Interviewer: This site mixes exposed hydrophobic side chains with charges of both signs, so a binder must cover the greasy parts while suiting the polar ones. The target is a response regulatory domain-containing protein from the Rhizobium/Agrobacterium group.

Its sequence is: MMFSAPPLEGFVVIVQHETDVARRLEAALSHAGATVFIASRAWETVELRKKYDAQLVVFDSHDADGEANEPVVVDARLMANVGAIRYSAEVEGLPELMSFGTWIDIVRPTADVVAAAVEWRRVLGA

The starting binder, a 64-residue minibinder, is: DEEPPEEFLKDLLKRAQKAFDDVNAAREAARSDDGSAARRRLEEREAELEAIIRFLRRRLRRRQ

Computed backbone of the complex, before any changes:
Amino acid sequence: MMFSAPPLEGFVVIVQHETDVARRLEAALSHAGATVFIASRAWETVELRKKYDAQLVVFDSHDADGEANEPVVVDARLMANVGAIRYSAEVEGLPELMSFGTWIDIVRPTADVVAAAVEWRRVLGA
Amino acid sequence: DEEPPEEFLKDLLKRAQKAFDDVNAAREAARSDDGSAARRRLEEREAELEAIIRFLRRRLRRRQ
């Protein structure tokens, strides 16, 4: 059996969720080898992504101010070509832009988010 | 939620438009429309860029 590094070793992830969810995501992603930074607002998330040169953003449907996280998607998909995972409940009436990237229902365990992050690493590395 | 400076949004829009033009040119340069994975990726990317441009134009309009 071949021995391999933690699947997210060297990956930097920005997480934008309320405290309880953010802590669970941080624990799961860090256990897989990632370095995690936590944000609360849409444009703050973009600033942290740029500051730490993050490869992935994991975000809620709406930020702490109740704004849809369109800026996070724009940054991830345009400026940095970064992986984007929306980890949120199913929400009616989300702006069209929010449909891009990966969606994982909040009812799913954080392990599913880790698996999606690993897939993003593979896709972006290809 | 605090809006970023206007020049930042204008720069993003300029970049989004450039990316859209490049993808459109790549799609037009493809002669085969056989539903290949590469062509589907270009079509998905073009739709994504259109959504980004609409968003950026909307946010710039709000600053007026």

How do they meet?

Designer: Every structure and outcome here is computed, not measured. The binder's first helix lies against target Trp43 and Leu78, and its second against target Glu70, Pro71, Val74, Arg77 and Leu97. Each round compares a variant with the parent, the best design so far.

Interviewer: What would you expect the binder substitution leucine 12 to glutamine to do to binding?

Designer: Probably weaken it greatly. Leu12 only grazes target Val74 and Leu78. Glutamine hydrogen-bonds to the backbone of target Pro71, but that apparently cannot repay putting a polar group in greasy surroundings.

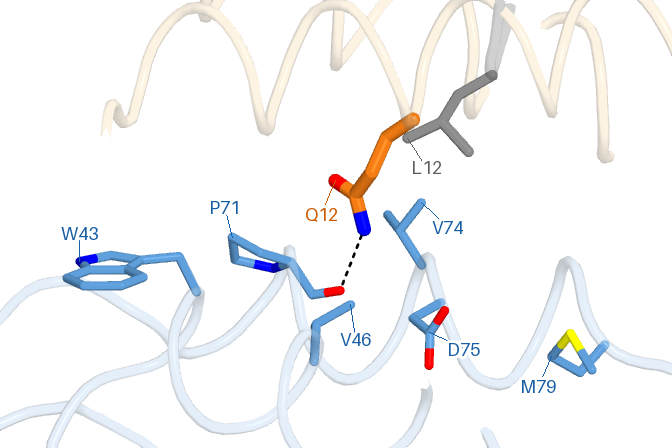
Leucine 12 to glutamine near target Pro71 and Val74, with the old side chain gray, the new one orange and target residues blue. Here and below, any dashes link polar atoms that lie close in one sampled model; a bond that most other predictions lack is treated as absent in the text.

Interviewer: Does arginine 54 to serine make the binder less sticky?

Designer: No, it is predicted to be about equally sticky. Neither side chain keeps a steady contact with the target, so there seems little to lose. The parent stays.

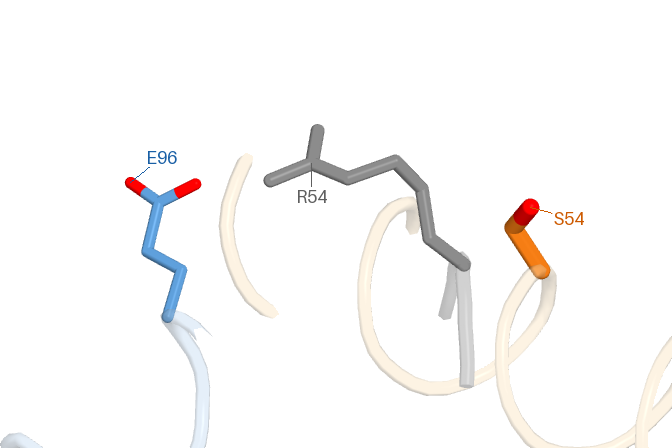
Arginine 54 to serine, with target Glu96.

Interviewer: Does glutamate 48 to aspartate cost us anything?

Designer: Yes, predicted binding drops. Glu48 lies against target Arg77 and forms a salt bridge with it. Aspartate keeps the bridge but not the packing, and its shorter reach may fit less comfortably.

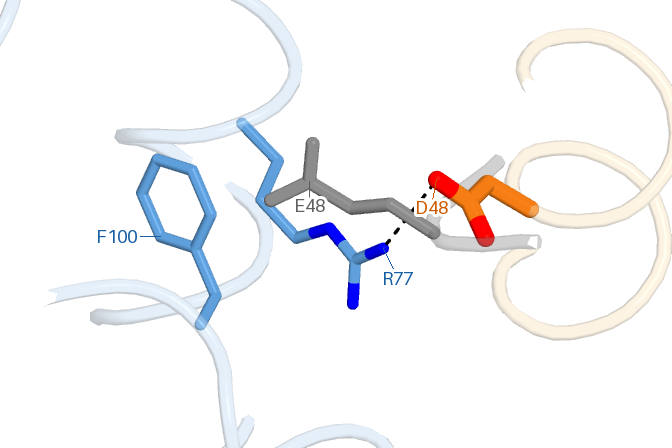
Glutamate 48 to aspartate, with target Arg77 and Phe100.

Interviewer: Does glutamate 48 to arginine outperform the parent?

Designer: No, it underperforms badly in the prediction, with no reliable bound arrangement. A positive charge replaces the partner of target Arg77, so repulsion is the likely cause.

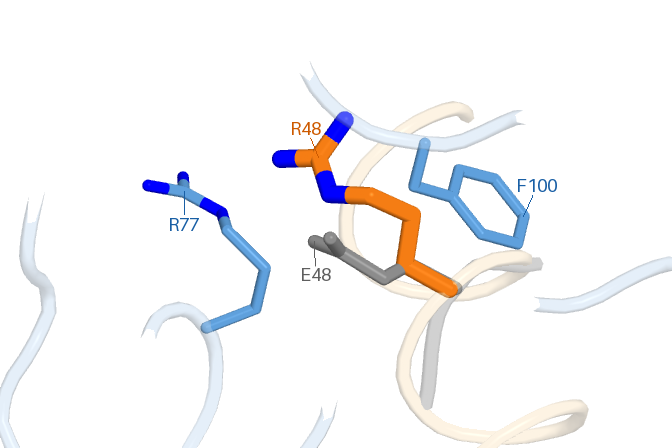
Glutamate 48 to arginine, overlaid on the parent's pose, with target Arg77 and Phe100.

Interviewer: What should proline 4 to phenylalanine do to binding?

Designer: Probably very little. Pro4 rests on target Trp43. Phenylalanine instead meets target Ala42, Glu67 and Pro71, while binder Pro5 takes over at Trp43. The rearrangement brings no clear gain, so we keep the parent.

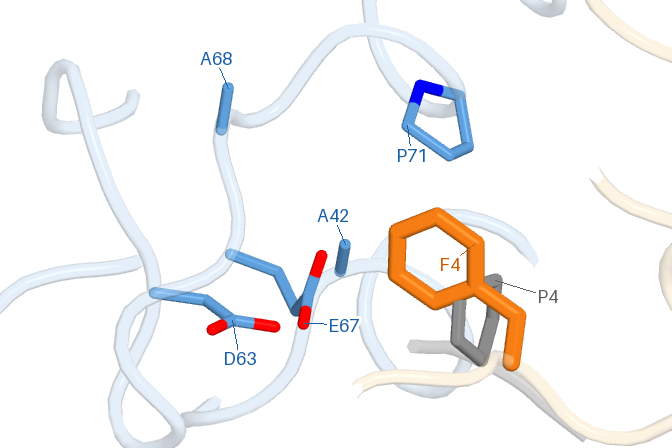
Proline 4 to phenylalanine, with the old binder laid onto the new pose, near target Ala42, Glu67 and Pro71.

Interviewer: Is the binder less sticky with alanine 16 to valine?

Designer: Yes, less sticky in the model. Both residues touch target Leu78, but binder Phe55 loses its hold on target Pro71 and Val74. The bulkier, branched valine may nudge the binder out of position.

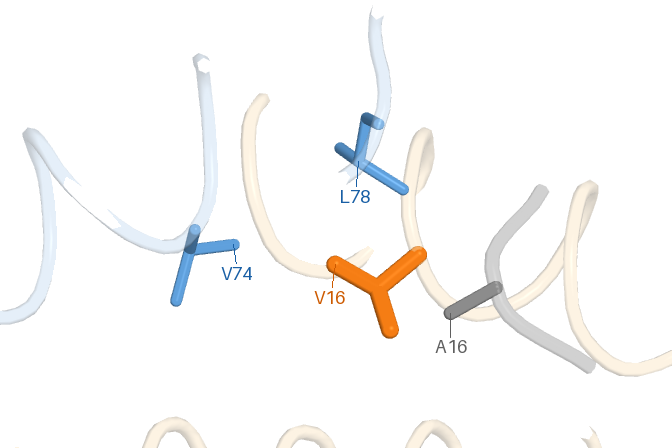
Alanine 16 to valine, with target Val74 and Leu78.

Interviewer: Is there a cost to phenylalanine 55 to leucine?

Designer: No, it gains predicted binding and becomes the parent. Phe55 covers target Glu70, Pro71, Val74 and Leu97, whereas leucine keeps only Glu70. Elsewhere, though, binder Phe8 reaches target Ala42, binder Ile52 reaches target Leu97, and binder Arg59 hydrogen-bonds to the backbone of target Ala68. A smaller side chain seems to let both helices settle.

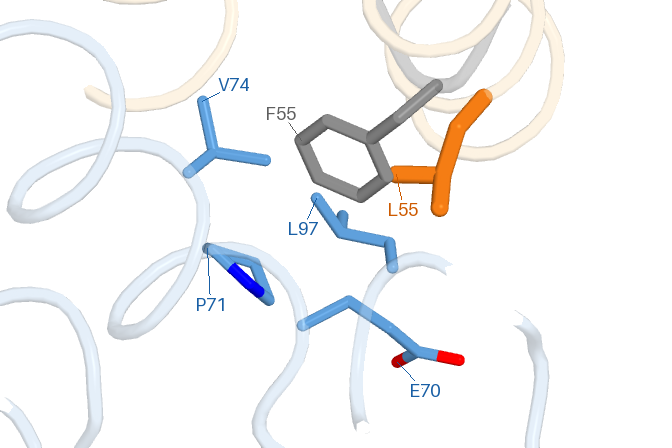
Phenylalanine 55 to leucine, with target Glu70, Pro71, Val74 and Leu97.

Interviewer: Does glutamate 48 to lysine beat this new parent?

Designer: No, it is predicted to do far worse. The salt bridge to target Arg77 gives way to adjacent positive charges. Binder Arg45 also loses its hydrogen bond to that residue's backbone, and binder Phe8 and Arg15 slip off target Ala42 and Leu78, respectively. Repulsion seems to unsettle the wider interface.

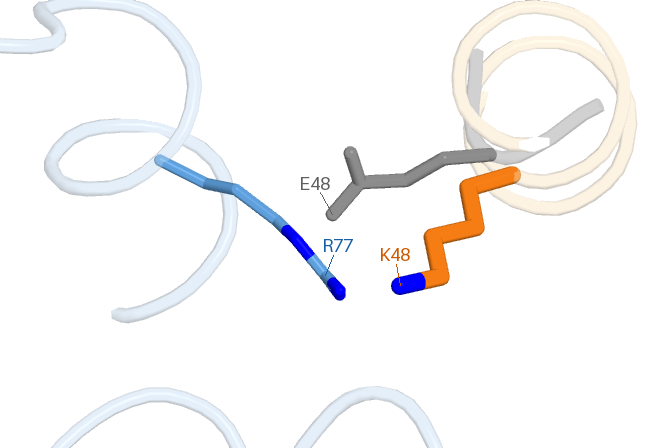
Glutamate 48 to lysine, with target Arg77.

Interviewer: What do you expect from glutamate 48 to aspartate, now with Leu55 present?

Designer: Probably weaker binding. This time aspartate keeps both the packing and the salt bridge with target Arg77, but binder Arg59 loses its bond to target Ala68. Perhaps the binder must shift to bring the shorter acid into range.

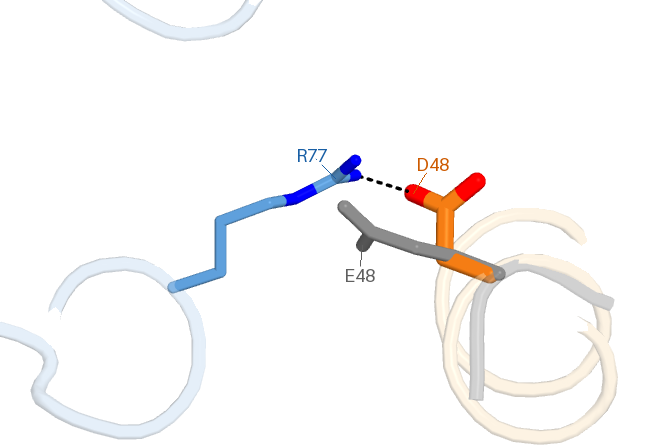
Glutamate 48 to aspartate in the Leu55 parent, with target Arg77.

Interviewer: Do alanine 16 to glutamate and leucine 49 to isoleucine together reduce stickiness?

Designer: Yes, predicted stickiness falls sharply, and no convincing pose emerges. In the parent, Ala16 sits on target Leu78 and Leu49 brushes it. A charge there could be costly, as could isoleucine's branching in a helix, but their effects cannot be separated.

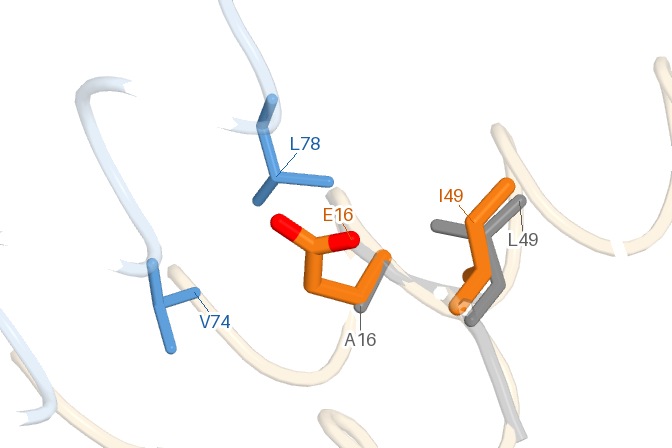
Alanine 16 to glutamate and leucine 49 to isoleucine, overlaid on the parent's pose, with target Val74 and Leu78.

Interviewer: Does arginine 59 to glutamate cost any binding?

Designer: Yes, the predicted loss is large, and the binder's placement becomes uncertain. Arg59 forms salt bridges with target Glu67 and Glu70, bonds to the Ala68 backbone and lies on Pro71. Glutamate would presumably be repelled by that acidic patch.

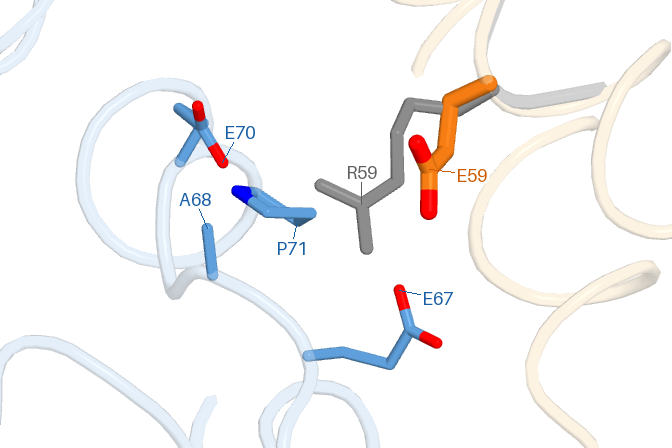
Arginine 59 to glutamate, overlaid on the parent's pose, with target Glu67, Ala68, Glu70 and Pro71.

Interviewer: Does leucine 9 to phenylalanine with arginine 62 to glutamine outperform the parent?

Designer: No, the prediction is far poorer and gives no trustworthy pose. Leu9 lightly touches target Pro71, and Arg62 pairs with target Glu67. Crowding by the ring, loss of the charge, or both could be responsible.

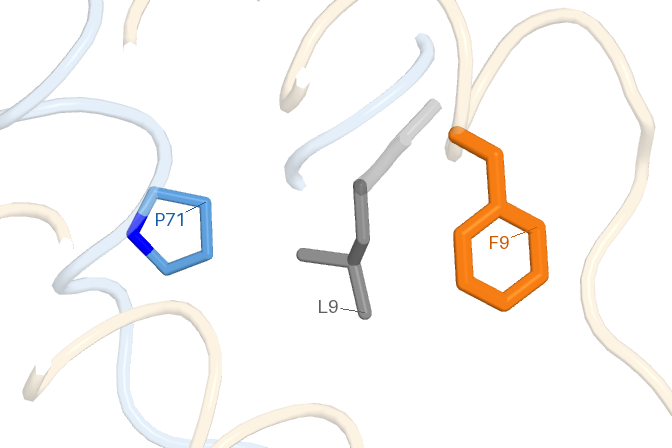
Leucine 9 to phenylalanine, overlaid on the parent's pose, with target Pro71.

Interviewer: How would arginine 15 to glutamate affect binding?

Designer: It would probably weaken it a great deal. Arg15, although near target Arg49, pairs with target Asp75 and rests on Leu78. Glutamate finds target Lys50 instead but sits close to Asp75, and binder Asp11 loses its own bridge to Lys50. The new bridge thus seems only to displace an old one while adding repulsion.

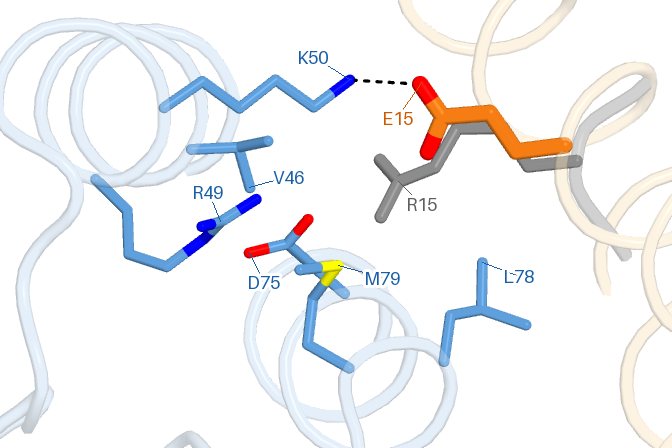
Arginine 15 to glutamate, with target Arg49, Lys50, Asp75 and Leu78.

Interviewer: Does glutamate 48 to leucine leave the binder less sticky?

Designer: No, the model has it about as sticky, and the parent stays. Leucine gives up target Arg77 and leans on target Glu96. So the salt bridge appears replaceable, and the losses with lysine and arginine probably owe more to their positive charge.

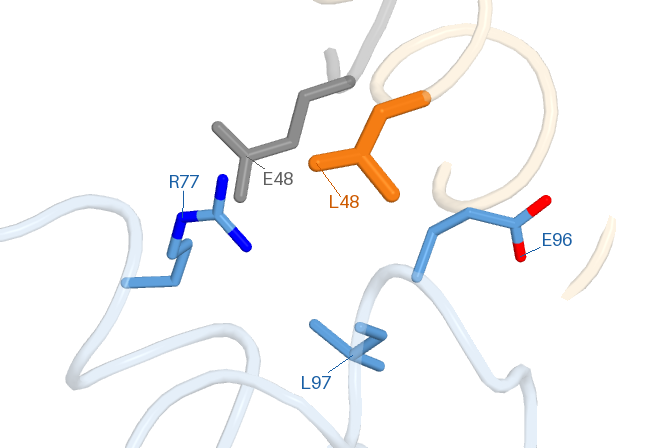
Glutamate 48 to leucine, with target Arg77, Glu96 and Leu97.

Interviewer: Do we pay for phenylalanine 8 to glutamine together with leucine 55 to histidine?

Designer: Yes, heavily, by the prediction. Phe8 nestles among target Ala42, Trp43, Val46 and Pro71, while glutamine keeps only Trp43, adding a bond to its backbone. Histidine still lies on target Glu70, hydrogen-bonds to it and touches Leu97. However, binder Ile52 leaves Leu97, and binder Arg59 loses its bond to target Ala68. The new hydrogen bonds seem poor payment for lost hydrophobic cover, though neither substitution can be blamed alone.

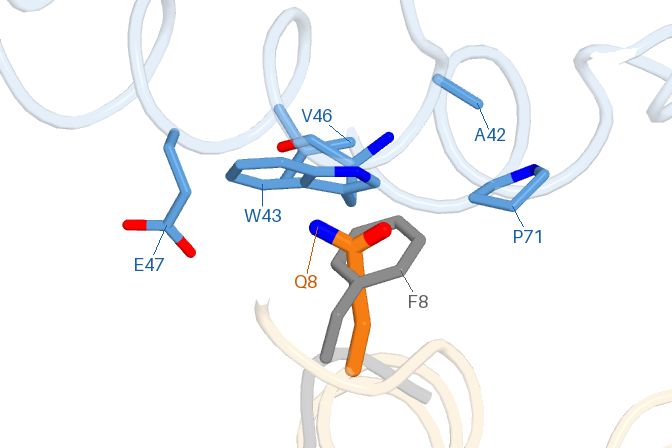
Phenylalanine 8 to glutamine, with target Ala42, Trp43, Val46 and Pro71.

Interviewer: Does phenylalanine 8 to isoleucine with alanine 16 to glycine surpass the parent?

Designer: No, it is predicted to fall far short, without a dependable pose. Isoleucine may not fill the ring's place beside target Trp43. Glycine removes the methyl group that meets target Leu78 and tends to loosen helices. Either could matter.

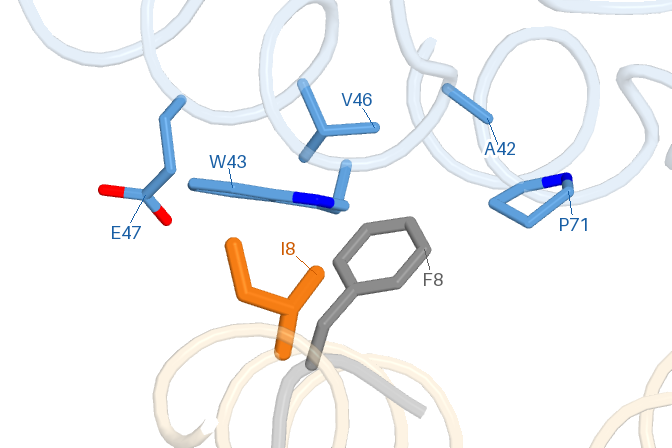
Phenylalanine 8 to isoleucine, with target Ala42, Trp43, Val46 and Pro71.

Interviewer: What would proline 4 to lysine plus proline 5 to tryptophan do to binding?

Designer: Probably strengthen it, and this variant becomes the parent. Lysine keeps Pro4's contact with target Trp43 and adds a salt bridge to target Glu47. Where Pro5 only skims Trp43, tryptophan spreads over target Ala42, Trp43 and Glu67 and hydrogen-bonds to Asp65. Binder Arg63 also gains a bridge to Glu67. Both new residues look well matched, but the credit belongs to the pair.

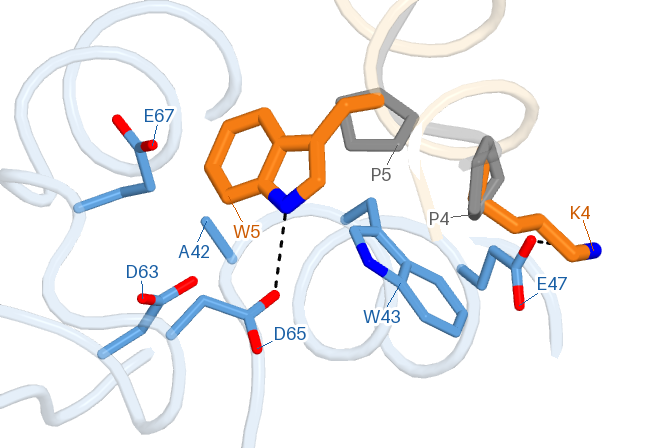
Proline 4 to lysine and proline 5 to tryptophan, with target Ala42, Trp43, Glu47, Asp65 and Glu67.

Interviewer: On that parent, do alanine 16 to valine and glutamate 48 to aspartate lessen stickiness?

Designer: Yes, the predicted drop is large, and no credible pose remains. The original residues meet target Leu78 and Arg77, respectively. Each substitution hurt on its own in earlier parents, so their penalties plausibly add up.

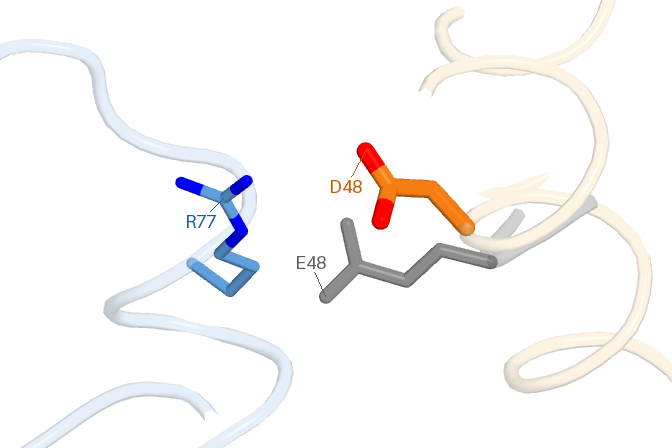
Glutamate 48 to aspartate, overlaid on the parent's pose, with target Arg77.

Interviewer: Which design is best overall?

Designer: The one carrying Lys4, Trp5 and Leu55. Its interface is modelled with confidence, and it is predicted to bind far better than the start.

Its sequence is: DEEKWEEFLKDLLKRAQKAFDDVNAAREAARSDDGSAARRRLEEREAELEAIIRLLRRRLRRRQ

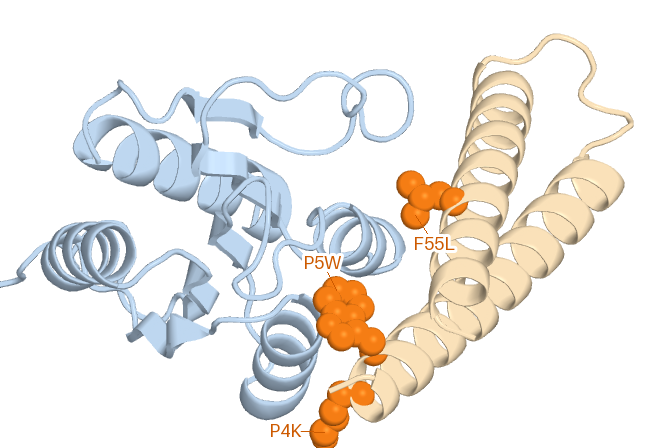
The final complex, with the target pale blue, the binder pale orange and the side chains that differ from the start as orange spheres.

Interviewer: So what does this target want from a binder?

Designer: The predictions favor hydrophobic cover bordered by matched charges. On the first helix, that means binder Phe8 and the Lys4–Trp5 pair around target Trp43, a nonpolar Leu12 near target Pro71, and a small Ala16 against target Leu78. Phe8 changes only alongside other substitutions, so the need for its ring is less certain. On the second helix, binder Ile52 covers target Val74, and leucine suits position 55 better than phenylalanine.

They also favor arginine at binder position 15, facing target Asp75, and at 59, facing target Glu67 and Glu70, where binder Arg62 and Arg63 add bridges to Glu67. Binder position 48 accepts glutamate or leucine.

They disfavor a positive charge or the shorter aspartate at 48, acids at 15 or 59, added bulk at 16, and trading hydrophobic contact for a hydrogen bond.